# Substitutions in an antibody Fv against a DUF2442 domain-containing protein

The target was a DUF2442 domain-containing protein from an Acidobacteriota bacterium, possibly a single domain of it.

Target sequence: MKNILVRVVSAEYVKGYQLRVRFSDGEEKVVDFTRWIRGEMFKLLANKRQFKRFFIAGGTVCWPNGADIAPETLRNYDEASSAA

Starting Fv, numbered sequentially along each chain: VH: QVQLQQSDAELVKPGASVKISCKASGYDLTDFEMHWVKQKPEQGLEWIGYIYADDGDIKYNEKFKGKATLTADKSSSTAYMQLNSLTSEDSAVYFCKMDISDYWGQGTTLTVSS VL: DIVMTQSQKFMSTSLGNRVSVTCKASQNVGYDLAWFQQKPGQSPKTLIYSANNRHSGVPDRFTGSGSGTDFTLTINNVQSEDLAEYFCQQSEGSPNTFGGGTKLEIK

Predicted structure:
Amino acid sequence: MKNILVRVVSAEYVKGYQLRVRFSDGEEKVVDFTRWIRGEMFKLLANKRQFKRFFIAGGTVCWPNGADIAPETLRNYDEASSAA
Amino acid sequence: QVQLQQSDAELVKPGASVKISCKASGYDLTDFEMHWVKQKPEQGLEWIGYIYADDGDIKYNEKFKGKATLTADKSSSTAYMQLNSLTSEDSAVYFCKMDISDYWGQGTTLTVSS
Amino acid sequence: DIVMTQSQKFMSTSLGNRVSVTCKASQNVGYDLAWFQQKPGQSPKTLIYSANNRHSGVPDRFTGSGSGTDFTLTINNVQSEDLAEYFCQQSEGSPNTFGGGTKLEIK
């Protein structure tokens, strides 16, 4: 069972609510965070200038308001569904 | 691709005003702050302030209040910085910059000479 | 104002080496730290933002690290085109402030 070694090592803003995320094993994917912008904790990030203020800490993507996403959630993200 | 195209170099007399433009292409000007930076030869970089064209939010470095006025025109995707009451201390290269830490314009050289 | 100190104004290295440019903030700026490269006669170019995120198109040999008050830009496998001045900038406090710069010379 593969799980505990997943870490985000870097990310790059692409456009809209999309980040290109790189993992510790060299995998890279474009994640569209639009699906996460609906909750109270994440609604501030609907403002793109706030969304773009992400940083990498604790092996994942974080924002100054305290929001973060589990690295496993990002690793399991299906690029094909966002690209359609 | 993102591009910030600034207006041409200016040579002006003390006491005059100048308006430097920064035309954004490759993204929506209203999505991010437009920042302005001053660079004097051999003296490094100074942050002037930003404008967020979406809602008109503006922040100035206190040092530049009254000296600089930031505006933006959404319809032409262009940000502007006006510098007033020019002196030789205002001679510098001025840059626009997309957001806090993103793309830079090519710079506009301002020379104030008597 | 938050003072950003780059203690090494001038550094010299050889092709293929690894160099580290440091930047120290006078108070905690969290991750609100960026690194810029400026080649002679050119505008600055963003290398790193949010302390450790590479800007689009920046080679993997550039890495940013640190948080709070102590930050490092590391350049692995230095190339001839890396001849430039490197600046840090904090954006936690107003006014945003820049380090004094570090000029990298390549032998």
């Amino acid at each position: 069972m593969k799980n505990i070694l997943v870490r985000v090592v870097s990310a790059e803003y692409v456009k809209g609510y999309q980040l290109r995320v790189r993992f510790s094993d060299g995998e890279e994917k474009v994640v569209d965070f639009t699906r996460w912008i609906r909750g109270e904790m994440f609604k501030l990030l609907a403002n793109k200038r706030q969304f773009k203020r992400f940083f990498i800490a604790g092996g994942t993507v974080c924002w100054p308001n305290g929001a973060d996403i589990a690295p496993e959630t990002l690793r399991n993200y299906d690029e094909a569904s966002s690209a359609a | 691709q993102v591009q910030l195209q600034q207006s041409d170099a200016e040579l002006v007399k003390p006491g005059a005003s100048v308006k430097i433009s920064c035309k954004a292409s490759g993204y929506d000007l209203t999505d991010f702050e437009m920042h302005w930076v001053k660079q004097k030869p051999e003296q490094g970089l100074e942050w002037i302030g930003y404008i967020y064209a979406d809602d008109g939010d503006i922040k100035y470095n206190e040092k530049f209040k009254g000296k600089a006025t930031l505006t933006a025109d959404k319809s032409s995707s262009t940000a502007y910085m006006q510098l007033n009451s020019l002196t030789s201390e205002d001679s510098a290269v001025y840059f626009c910059k997309m957001d806090i830490s993103d793309y830079w314009g090519q710079g506009t050289t301002l020379t104030v000479s008597s | 104002d938050i003072v950003m100190t780059q203690s090494q104004k001038f550094m010299s290295t050889s092709l293929g080496n690894r160099v580290s440019v440091t930047c120290k903030a006078s108070q905690n700026v969290g991750y609100d730290l960026a690194w810029f490269q400026q080649k002679p006669g050119q505008s600055p170019k963003t290398l790193i933002y949010s302390a450790n995120n590479r800007h689009s198109g920046v080679p993997d040999r550039f890495t940013g690290s640190g948080s709070g008050t102590d930050f490092t830009l590391t350049i692995n496998n230095v190339q001839s085109e890396d001849l430039a001045e490197y600046f840090c900038q904090q954006s936690e406090g107003s006014p945003n402030t820049f380090g004094g710069g570090t000029k990298l010379e390549i032998k």

All structures and changes in binding here came from computation, not experiment.

## VH Y to M at position 52

VH Y52, in CDR-H2, hydrogen-bonded to target N47 and rested against target R49. With methionine there, the variant scored below the starting design. It could not be placed reliably, but a flexible chain may have been a poor substitute for a flat ring beside arginine.

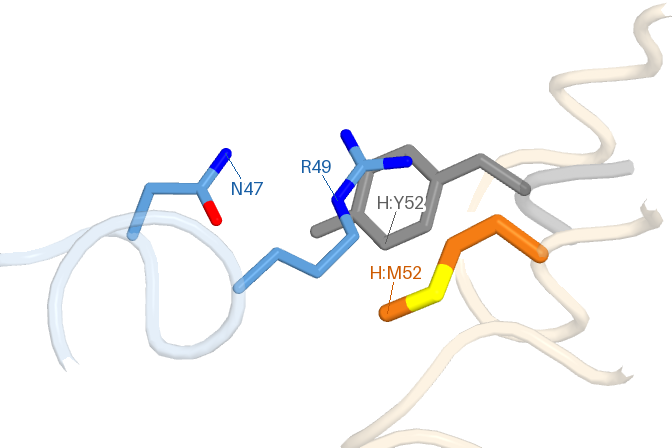
VH Y to M at position 52, with the old side chain gray, the new one orange, and target N47 and R49 blue. Each close-up shows one of several predicted models, with close polar atoms joined by dashes; the discussion ignores those that don't recur across predictions.

## VH Y to R at position 52

Arginine was next to replace the tyrosine touching target N47 and R49. The predicted effect was strongly negative. No dependable structure emerged, though repulsion from target R49 was a plausible cause.

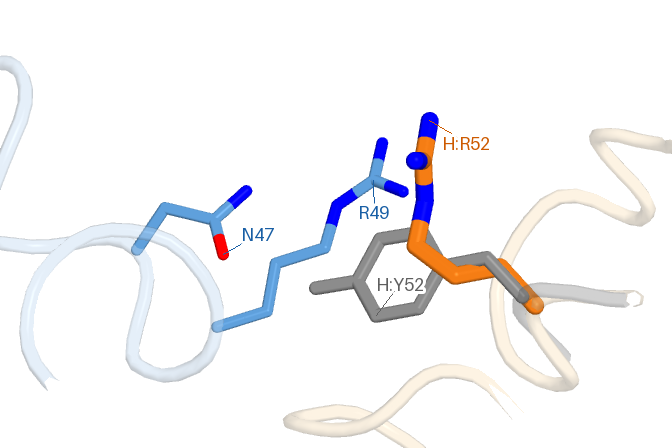
VH R in place of Y52, overlaid on the earlier pose beside target N47 and R49.

## VH Y to M at position 50

VH Y50 only grazed target R49. Changing it to methionine was predicted to weaken binding. The resulting pose was uncertain, and so faint an original contact did not explain the loss.

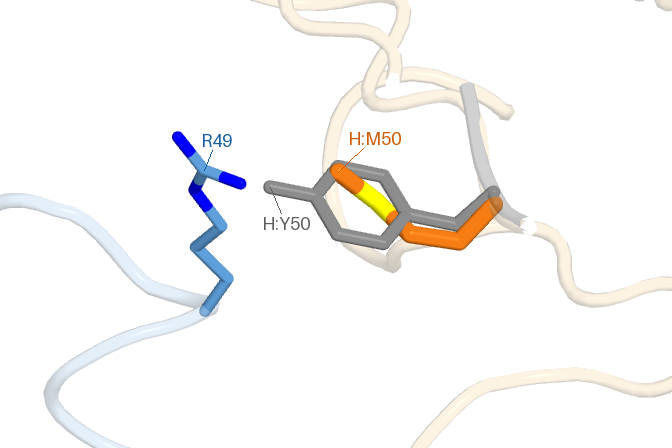
VH M in place of Y50, overlaid on the earlier pose near target R49.

## VH T to D at position 30, VH I to L at position 100, VL D to R at position 32

VH I100, in CDR-H3, lay against target R53, while VH T30 and VL D32 had no consistent partners. Substituting all three gave a variant that scored above the start and became the running best.

The pose shifted. VH D30 hydrogen-bonded through its backbone to target K48, VH L100 met target Y13 and K52, and VL R32 leaned on target R53 despite their like charges. VH D55 gained a salt bridge to target R49, while VH F32 lost its packing against target K48 and R49. No single substitution could be credited.

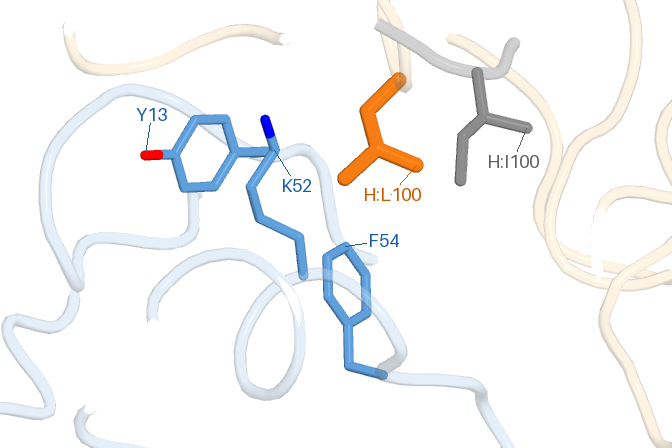
VH I to L at position 100 near target Y13, K52 and F54, with the old binder overlaid on the new pose.

## VH E to I at position 33

In the running best, VH E33 made only glancing contact with target R49 and K52. Isoleucine was far inferior by the score and left the pose unresolved. The acid may have balanced those positive charges even without close contact.

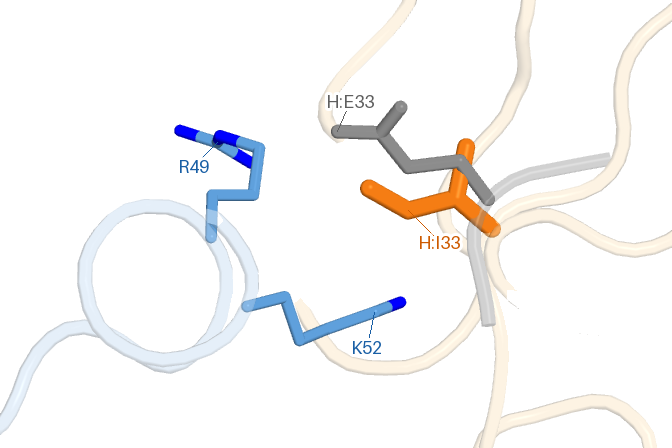
VH I in place of E33, overlaid on the earlier pose with target R49 and K52.

## VL Y to F at position 49, S to A at position 50, N to D at position 53

VL Y49 and N53 hydrogen-bonded to the backbone of target A11, and VL S50 to that of target F54. Between them, they also touched target S10, F54 and F55. The combined variant was predicted to bind much more weakly. Its geometry was unreliable; disrupted hydrogen bonds to the target's strands were a possible cause, but the substitutions were not separated.

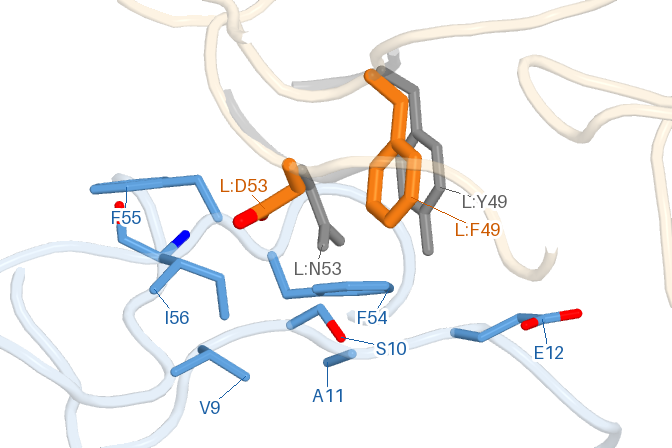
VL D53 and F49 replacing N and Y, overlaid on the earlier pose by target V9 to E12 and F54 to I56.

## VH D to N at position 57, VH D to Y at position 99, VL R to A at position 54

VH D57 and D99 formed salt bridges with target R49 and K52, respectively, and VL R54 sat near the like-charged target R22. This variant scored far below the running best, with no trustworthy pose. Removing both acids probably outweighed any relief from repulsion.

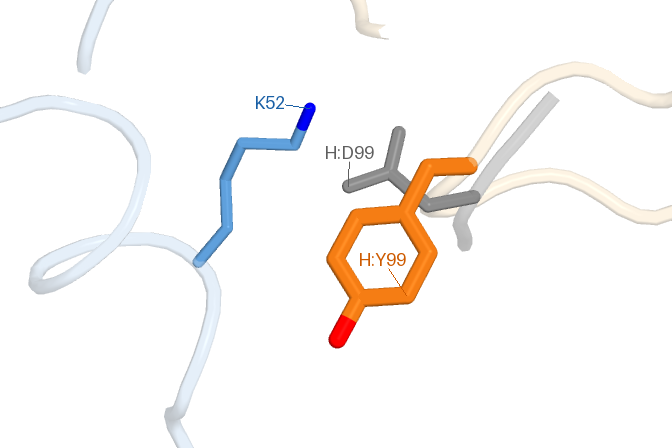
VH Y in place of D99, overlaid on the earlier pose beside target K52.

## VH Y to F at position 52

VH Y52 still rested against target R49 but no longer hydrogen-bonded to target N47. Phenylalanine was predicted to strengthen binding and was carried forward. Its ring contacted both target K48 and R49, and VH D31 gained a hydrogen bond to target Y13. The ring appeared to be the useful part, with the hydroxyl dispensable in this pose.

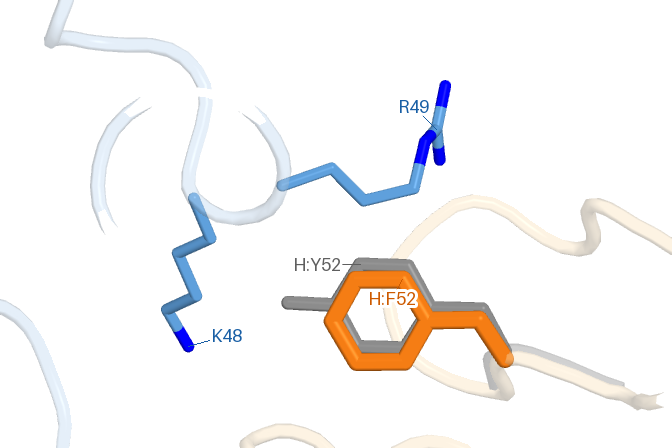
VH Y to F at position 52, with target K48 and R49.

## VH D to N at position 99, VL R to T at position 32, VL E to I at position 92

VH D99 paired with target K52, while target R53 lay against VL R32 and formed a salt bridge with VL E92. Together, the substitutions had a large negative predicted effect. New contacts could not be assigned. Lost charge pairing was again a likely cause, though no individual change could be blamed.

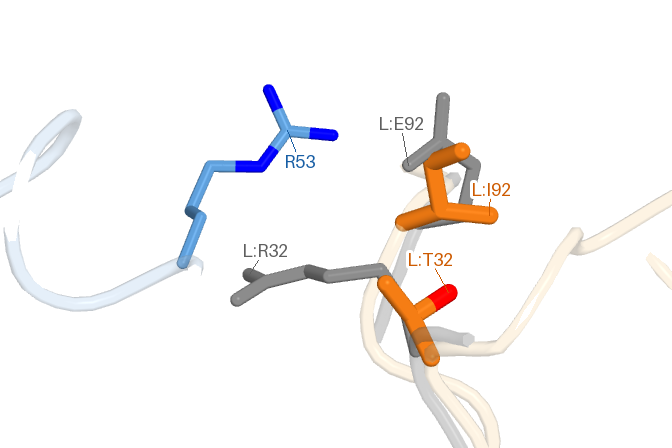
VL I92 and T32 replacing E and R, overlaid on the earlier pose around target R53.

## VH L to V at position 100

Valine replaced the leucine that nestled against target Y13 and K52. The variant scored below the running best. Valine kept both partners and added target F54, so the contacts did not explain the drop. Its shorter, beta-branched shape may have fitted less well.

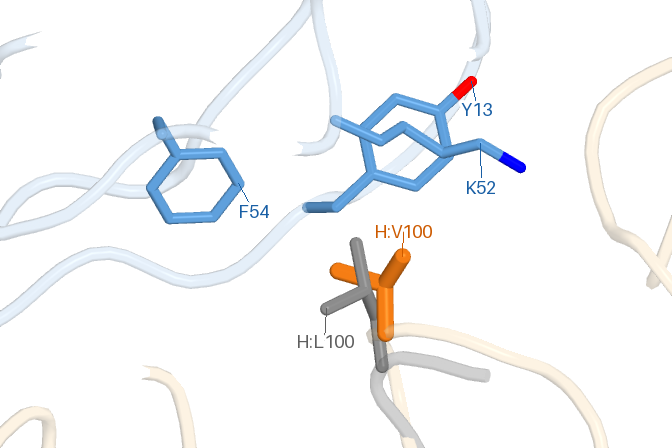
VH L to V at position 100, with target Y13, K52 and F54.

## VL Y to L at position 49

The framework residue VL Y49 touched target F54 and hydrogen-bonded to the backbone of target A11. The leucine variant was superior by the score and became the running best.

Leucine itself made no lasting target contact. VL N53 gained packing against target I56, while VH F52 lost its packing against target K48. A smaller side chain may have let CDR-L2 settle differently, but the contacts offered no clear explanation.

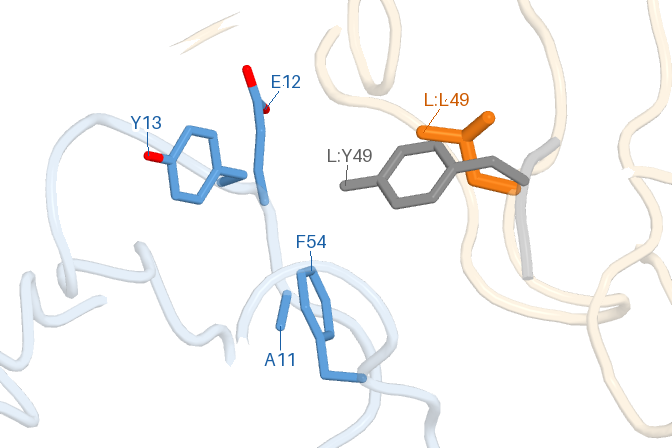
VL Y to L at position 49, with target A11, E12, Y13 and F54.

## VH D to Y at position 31

VH D31, in CDR-H1, formed a salt bridge with target K48, touched target K15, and hydrogen-bonded to target Y13 and the G16 backbone. Its own backbone bonded to target K52. Tyrosine was predicted to weaken binding greatly. No reliable pose was found; a bulky, neutral ring probably could not sustain this polar network.

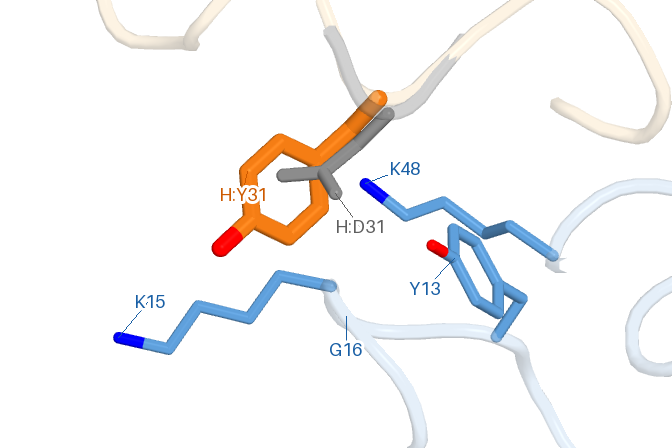
VH Y in place of D31, overlaid on the earlier pose among target Y13, K15, G16 and K48.

## VH L to Q at position 100

VH L100, still against target Y13 and K52, was changed to glutamine. The variant scored about level with the running best, so leucine stayed. Glutamine kept both contacts and hydrogen-bonded to the backbone of target K52, but VH E33 lost its salt bridge to target R49. Those changes may have offset each other.

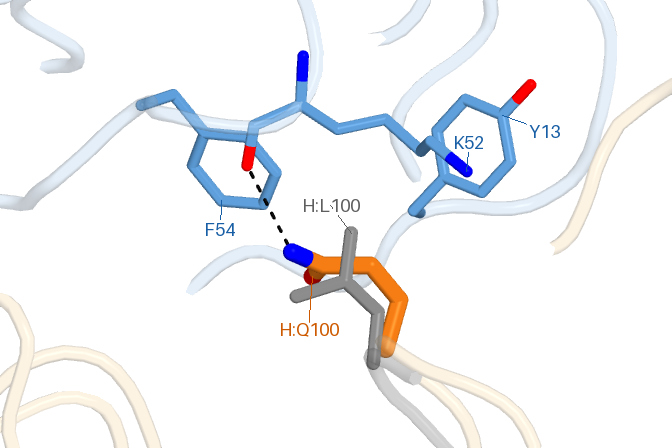
VH L to Q at position 100, with target Y13, K52 and F54.

## VH F to W at position 32

VH F32 lay against target Y13. Tryptophan left predicted binding essentially unchanged and was not kept. It preserved that contact, although VH D31 lost its hydrogen bond to the same tyrosine. Either ring seemed adequate.

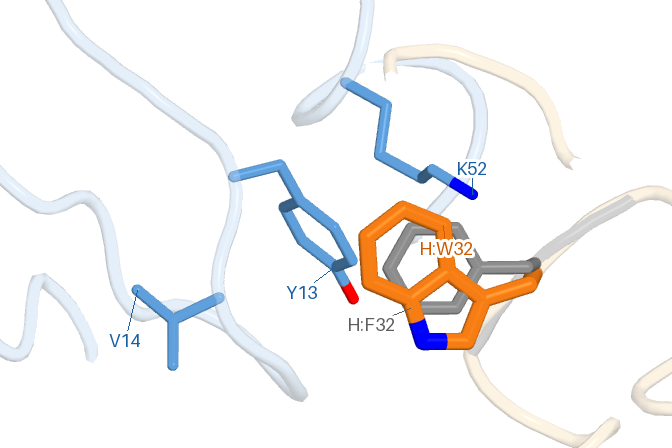
VH F to W at position 32, with target Y13, V14 and K52.

## VH D to F at position 55

VH D55 formed a salt bridge with target R49. With phenylalanine, the Fv was predicted to bind far more weakly. The ring found no stable partner, and VH D57 stopped packing against target R49. This lone substitution suggested that the arginine was better served by an acid here than by extra hydrophobic surface.

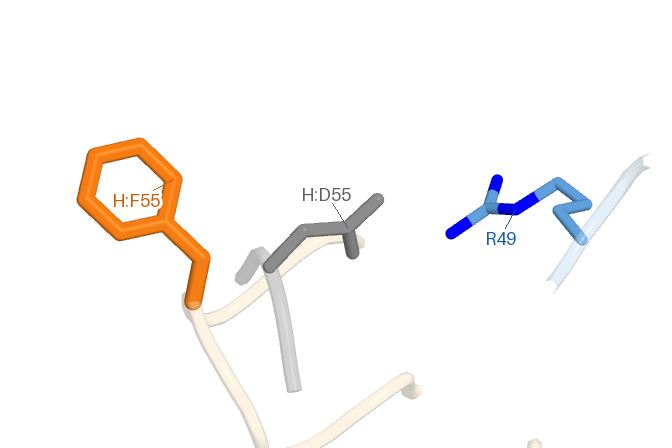
VH D to F at position 55, with target R49.

## VL R to K at position 54

VL R54 by now only brushed target S10. Lysine had a roughly neutral predicted effect, and arginine was retained. The lysine sat near the like-charged target R22. Exchanging one positive residue for another probably mattered little at such a loose contact.

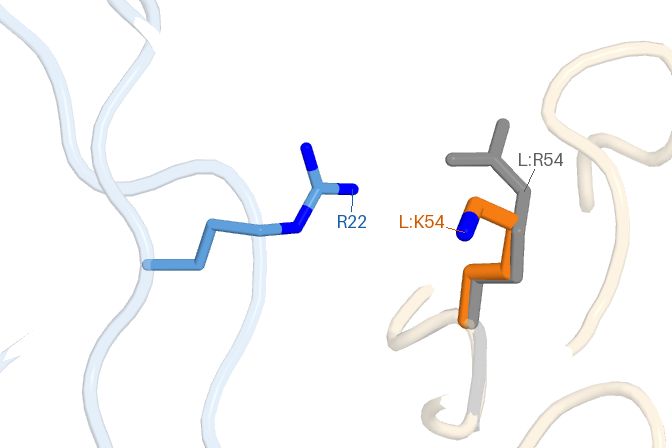
VL R to K at position 54, with target R22.

## VH F to V at position 52

VH F52 lightly touched target K48, R49 and K52. Valine was inferior by the score. It made no persistent contact, VH D30 lost its backbone bond to target K48, and VH D31 lost its hydrogen bond to target Y13 and its packing against target K15. The ring may have helped position neighbouring CDR-H1.

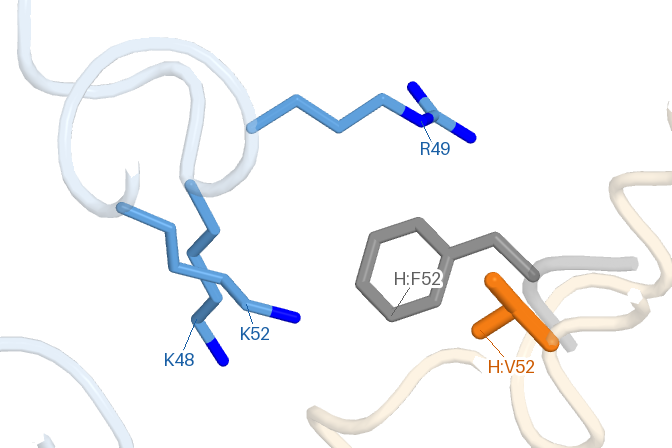
VH F to V at position 52, with target K48, R49 and K52.

## VH D to E at position 54

VH D54 formed a salt bridge with target K48. Glutamate scored about the same and was not adopted. It only skimmed that lysine, suggesting that nearby negative charge mattered more than the exact pairing.

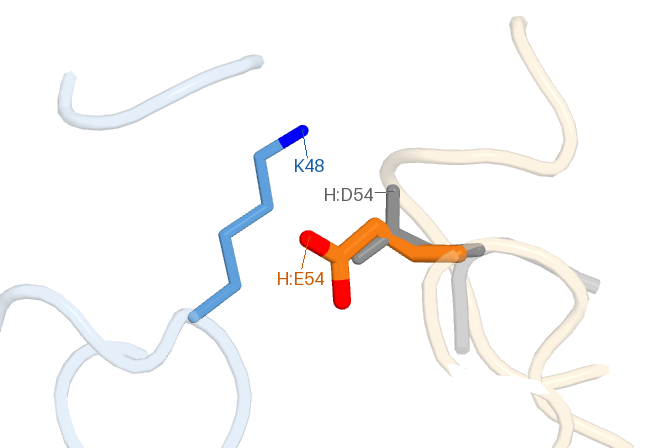
VH D to E at position 54, with target K48.

## The overall best design

The best design carried VH T to D at position 30, Y to F at position 52 and I to L at position 100, plus VL D to R at position 32 and Y to L at position 49. It scored far above the start, with moderate confidence in its modelled interface.

Final sequence: VH: QVQLQQSDAELVKPGASVKISCKASGYDLDDFEMHWVKQKPEQGLEWIGYIFADDGDIKYNEKFKGKATLTADKSSSTAYMQLNSLTSEDSAVYFCKMDLSDYWGQGTTLTVSS VL: DIVMTQSQKFMSTSLGNRVSVTCKASQNVGYRLAWFQQKPGQSPKTLILSANNRHSGVPDRFTGSGSGTDFTLTINNVQSEDLAEYFCQQSEGSPNTFGGGTKLEIK

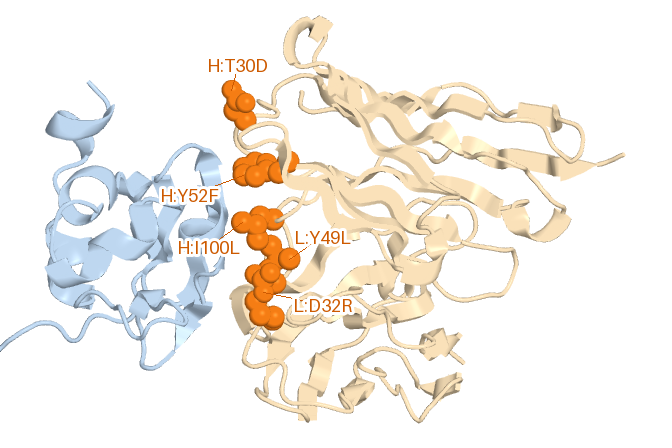
The final complex, with the target pale blue, the binder pale orange, and side chains that differ from the start as orange spheres.

## What this target wants from a binder

The predictions favored acids facing the target's basic helix: VH D31 and D54 for target K48, VH E33, D55 and D57 for target R49, VH D99 for target K52, and VL E92 for target R53. The evidence was clearest at VH 31, 33 and 55, where single substitutions were very costly. The acids at VH 57, VH 99 and VL 92 were removed only in combinations.

For packing, they favored phenylalanine at VH 52, either phenylalanine or tryptophan at VH 32, and leucine or glutamine over valine at VH 100. Along the target's strands, the small polar residues VL S50, N52 and N53 supplied modelled hydrogen bonds to the backbone, while leucine was preferred to tyrosine at VL 49.

The predictions argued against trading interface acids for hydrophobic or aromatic residues, and against losing the ring at VH 52, especially to arginine. Extra contacts alone were a poor guide: VH V100 added a partner and scored lower, whereas VL L49 gave up its partners and scored higher.